Client: The target is the RPW8 domain of the probable disease resistance protein At5g66910 from Arabidopsis thaliana.

Target sequence: MVVVDWLGLGLGSVAGALVSEGLKVLISEAKKVLAFKSVSNELASTMESLLPVIKEIESMQDGMELQDLKDTIDKALLLVEKCSHVEKWNIILKSKYTRKVEEINRKMLKFCQVQLQLLLFRNQLKSMPSMEAILNNYFQNINKKLDRLS

Starting minibinder: MSPEEKLKEEFKKALEKYEPEAEEFFRKAFERVNKFGGKEAEEVYQYVKATYSEFQEIKKVLNQ

Consultant: All structures and binding changes here are computed predictions, not measurements.

Client: The first step makes R32V, V33S and V44L in the binder. Arg32 hydrogen-bonds to target Asn143 and forms a salt bridge with Asp147. All three touch target Leu146, and Val44 also meets Lys145 and Leu149. What happens?

Consultant: Computed binding goes down, so the start remains the baseline. The variant cannot be placed reliably, which leaves its contacts unknown.

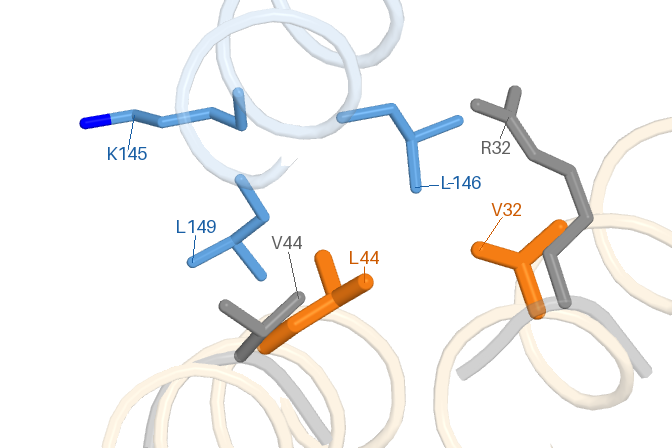
V44L and R32V near target Lys145, Leu146 and Leu149, with old side chains gray, new ones orange and target residues blue. Dashes in these pictures mark polar contacts in a single prediction; the text follows the consensus of the predictions, so the two can differ.

Client: What about Y47F with T51Q? Binder Tyr47 hydrogen-bonds to target Asn141 and touches Ile142 and Lys145, while Thr51 rests against target Tyr138 and Ile142.

Consultant: Predicted affinity is lower, with no dependable arrangement to inspect. Losing the tyrosine hydroxyl or accommodating a longer polar glutamine could be responsible.

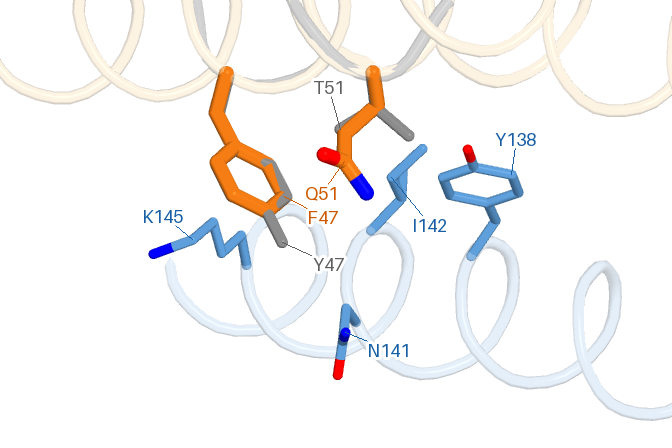
Y47F and T51Q with target Tyr138, Asn141, Ile142 and Lys145.

Client: Suppose T51Q comes with V61I instead, further along helix 2, where valine touches target Phe121?

Consultant: This is also expected to hurt, and the binder's position is uncertain. Glutamine is a shared suspect, but neither step isolates it.

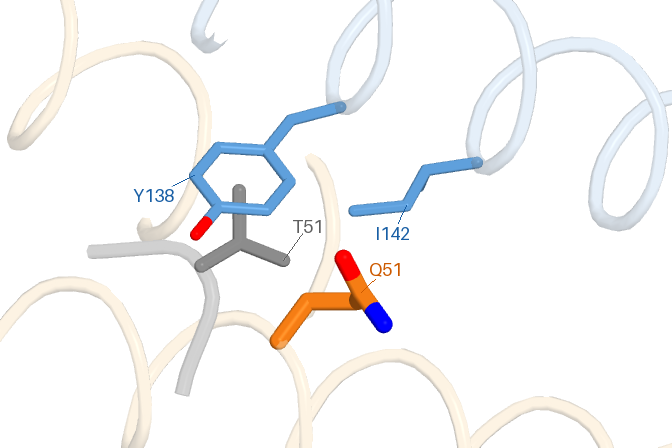
T51Q with target Tyr138 and Ile142.

Client: Next are E54M and V61T. Binder Glu54 lies against target Tyr138 and hydrogen-bonds to it; Val61 meets target Phe121.

Consultant: Computed binding is about level, and the baseline stays. The binder shifts, however: Met54 meets target Ser49, Val53 and Cys112, and Thr61 meets target Gln113 and Gln117. That says little about tolerance in the original arrangement.

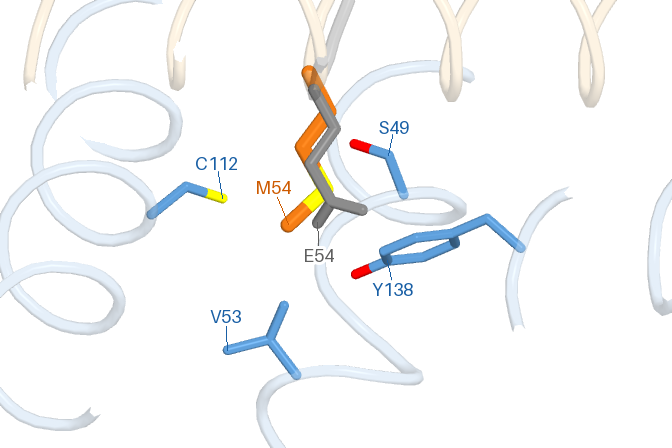
E54M with target Ser49, Val53, Cys112 and Tyr138.

Client: And E54L alone, replacing that same partner of target Tyr138?

Consultant: The modelled interface deteriorates, and no trustworthy placement emerges. Leucine cannot make the hydrogen bond, which may help hold the original arrangement; the shift in the methionine variant fits that reading.

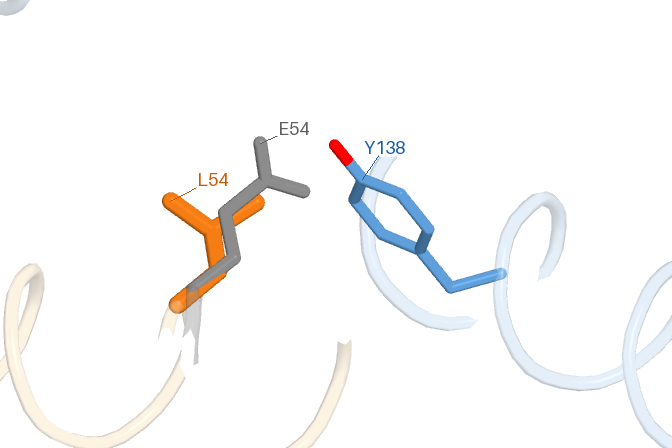
E54L with target Tyr138.

Client: How do L15W, F36V and E40M fare? Binder Leu15 only grazes target Met131. Phe36, in the binder's loop, touches target Leu149 and Ser150, and its neighbour Glu40 also reaches Leu149.

Consultant: Predicted affinity drops. The new contacts are unresolved, though valine might cover Leu149 less well, or tryptophan might crowd its surroundings.

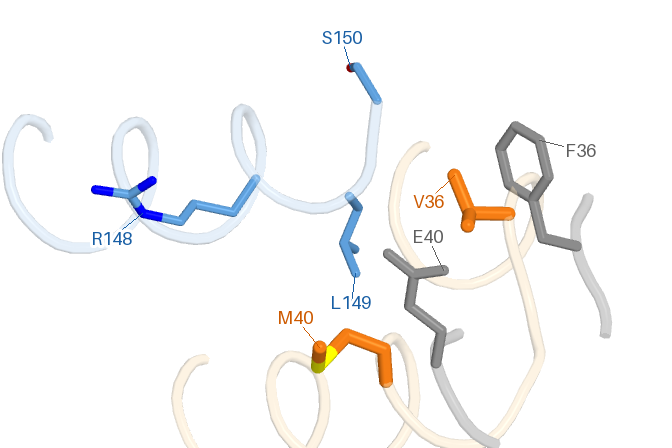
F36V and E40M with target Arg148, Leu149 and Ser150.

Client: What does R32V do by itself, given arginine's links from helix 1 to target Asn143, Leu146 and Asp147?

Consultant: It is enough to send computed binding down. The complex is uncertain, but a short, uncharged valine can supply neither the salt bridge nor the hydrogen bond, a likely cause.

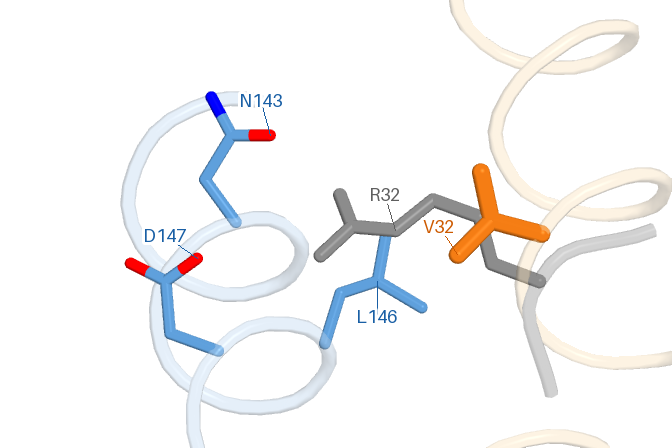
R32V with target Asn143, Leu146 and Asp147.

Client: Now take F25L, Y47E and E54Y. Binder Phe25 sits against target Phe139, Ile142 and Asn143, while Tyr47 and Glu54 hydrogen-bond to target Asn141 and Tyr138, respectively.

Consultant: The combination is expected to hurt, and yields no credible placement. Removing aromatic rings around target Ile142 may matter, but the replacements cannot be judged separately.

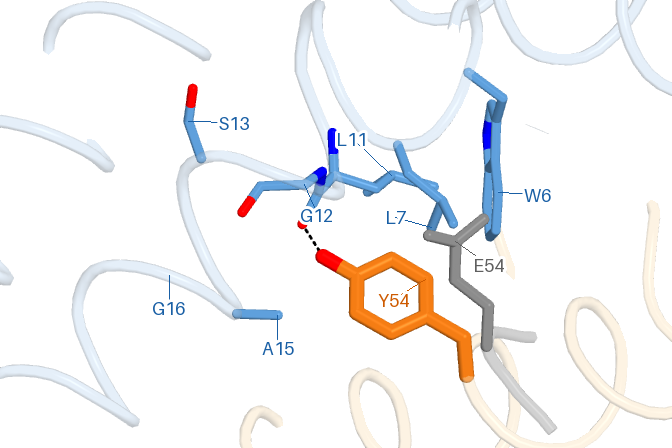
E54Y with target residues including Trp6, Leu7 and Leu11.

Client: What of L7H and E57M? Leu7, in binder helix 1, touches target Leu125; Glu57, in helix 2, has no consistent partner.

Consultant: Computed binding goes up, and this becomes the baseline. His7 meets target Lys126, and Met57 lies against target Leu118 and Phe121. Methionine plausibly suits that hydrophobic patch better than a charged glutamate, though the credit belongs to the pair.

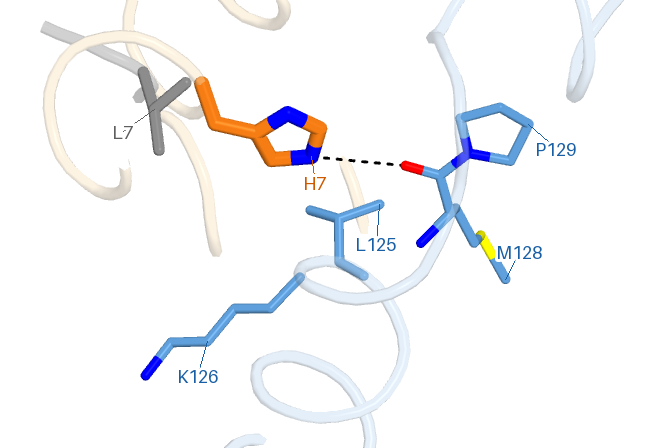
L7H with target Leu125, Lys126, Met128 and Pro129.

Client: Then come F25Y and F26Y. Both binder rings touch target Ile142, and Phe25 also meets Phe139 and Asn143.

Consultant: Predicted affinity is lower, so neither is kept. Tyr25 hydrogen-bonds to target Asn143 and the Phe139 backbone, and both tyrosines touch Phe139 and Ile142. Meanwhile, binder Phe11 loses target Leu125, Pro129 and Met131. Perhaps the new bonds do not repay the cost of taking hydroxyls out of water.

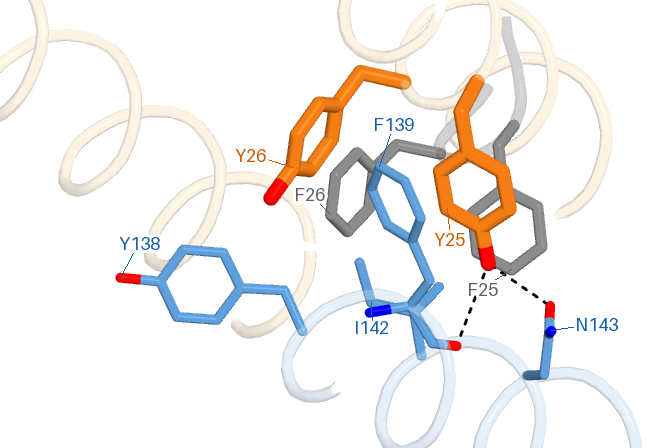
F25Y and F26Y with target Tyr138, Phe139, Ile142 and Asn143.

Client: How about F11M? In the baseline, this helix 1 ring spans target Leu125, Met128, Pro129, Ser130, Met131 and Ile134.

Consultant: The modelled interface improves slightly, and the replacement is carried forward. Met11 touches only target Leu125, but binder Leu15 now reaches target Met131, and binder Phe55 reaches target Tyr138. A flexible side chain may let its neighbours settle closer.

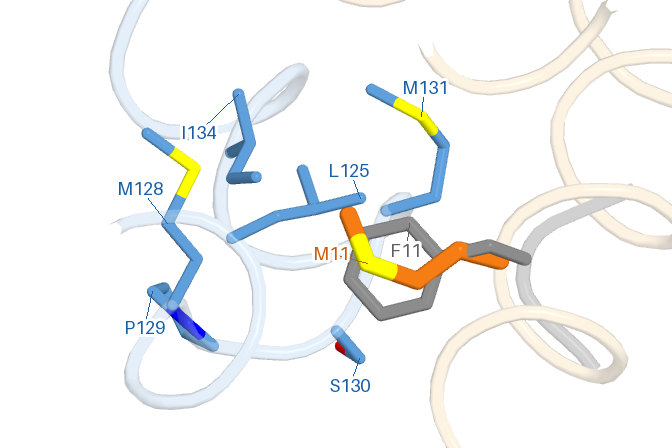
F11M with target Leu125, Met128, Pro129, Ser130, Met131 and Ile134.

Client: And E4D, where the binder's glutamate now touches target Lys126?

Consultant: Predicted affinity is essentially unchanged, so the baseline keeps Glu4. Asp4 forms a salt bridge with Lys126, but such pairs often add little when water competes for them.

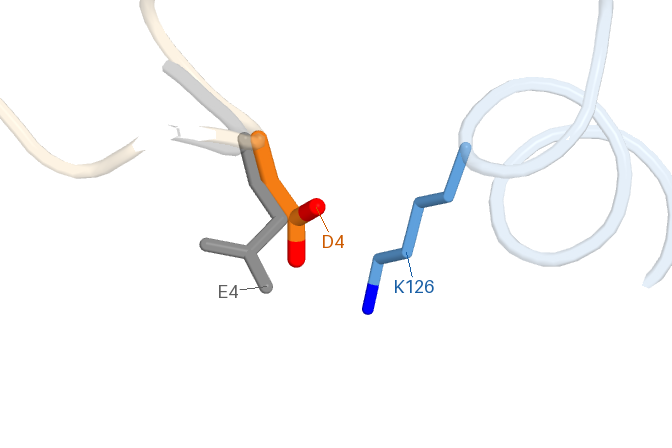
E4D with target Lys126.

Client: Consider T51Q with M57E. Binder Thr51 touches target Tyr138 and Ile142, and Met57 covers target Leu118 and Phe121.

Consultant: Computed binding goes down sharply, and both are dropped. Gln51 retains threonine's partners, whereas Glu57 finds no lasting contact, and binder Arg32 loses its bond to target Asn143. Uncovering the hydrophobic patch probably contributes, although glutamine may share the blame.

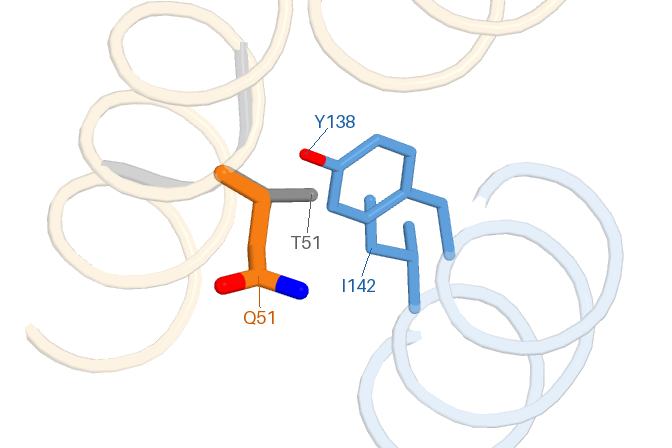
T51Q with target Tyr138 and Ile142.

Client: What about E4D, K8L and Y18H, all in helix 1? Glu4 touches target Lys126, Lys8 has no regular partner, and Tyr18 meets target Glu132 and Leu135.

Consultant: Predicted affinity is higher, making this the baseline. Leu8 nestles against target Arg122, Leu125 and Lys126; Asp4 still touches Lys126, and His18 keeps only Glu132. Since E4D alone changes little, leucine's new nonpolar contact is an attractive explanation, but Y18H may also contribute.

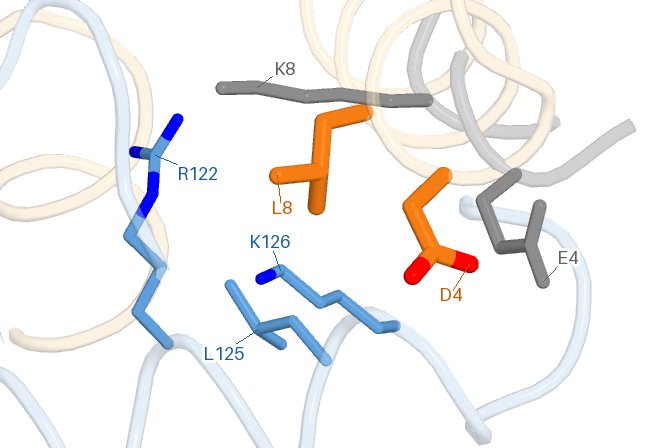
K8L and E4D with target Arg122, Leu125 and Lys126.

Client: And A41M, F55G and M57V in helix 2? Ala41 touches target Leu149; Phe55 meets target Met131, Leu135 and Tyr138; Met57 covers target Leu118 and Phe121.

Consultant: The modelled interface deteriorates badly, so the baseline stands. Without a reliable complex, the cause is conjecture: glycine removes a large hydrophobic side chain and tends to destabilize helices, while valine has less reach than methionine.

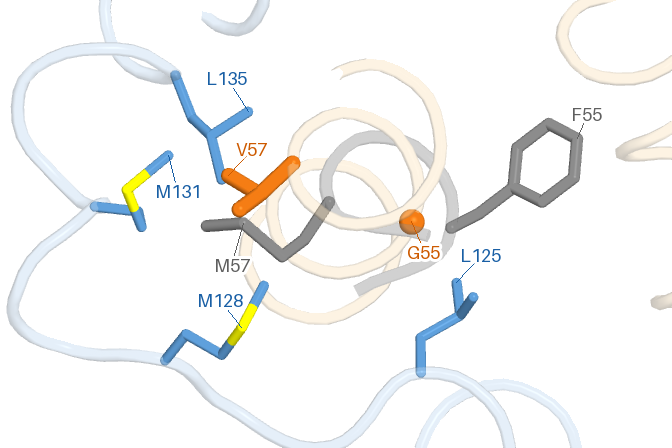
M57V and F55G with target Leu125, Met128, Met131 and Leu135.

Client: Which design comes out best overall?

Consultant: The one carrying E4D, L7H, K8L, F11M, Y18H and E57M. Its predicted affinity is far higher than the start's, with moderate confidence in the modelled interface.

Its sequence: MSPDEKHLEEMKKALEKHEPEAEEFFRKAFERVNKFGGKEAEEVYQYVKATYSEFQMIKKVLNQ

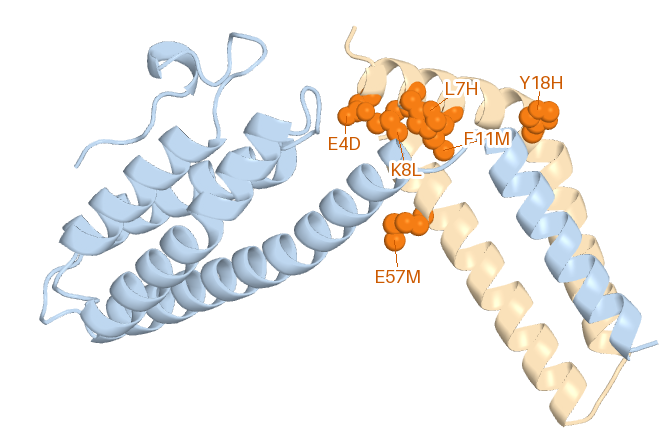
The whole final complex, with the target pale blue, the binder pale orange and side chains that differ from the start as orange spheres.

Client: So what does this target want from a binder?

Consultant: The predictions favor a long hydrophobic face supported by polar contacts. At one end, binder Met57 and Val61 cover target Leu118 and Phe121, while binder Leu8 and Met11 meet target Leu125. In the middle, aromatic binder residues Phe25, Phe26 and Phe55 lie along the target helix from Met131 to Ile142. At the other end, binder Val33, Phe36 and Val44 cover target Leu146 and Leu149.

They also favor keeping binder Arg32 for target Asn143 and Asp147, and binder Glu54 for target Tyr138, each backed by a single replacement. The case for binder Tyr47 and a compact Thr51 rests on combined steps, as does most of the hydrophobic pattern. The results argue against adding hydroxyls at both 25 and 26 and, more tentatively, against glutamate at 57, glutamine at 51 or glycine at 55. An extra hydrogen bond or salt bridge does not by itself ensure higher predicted affinity.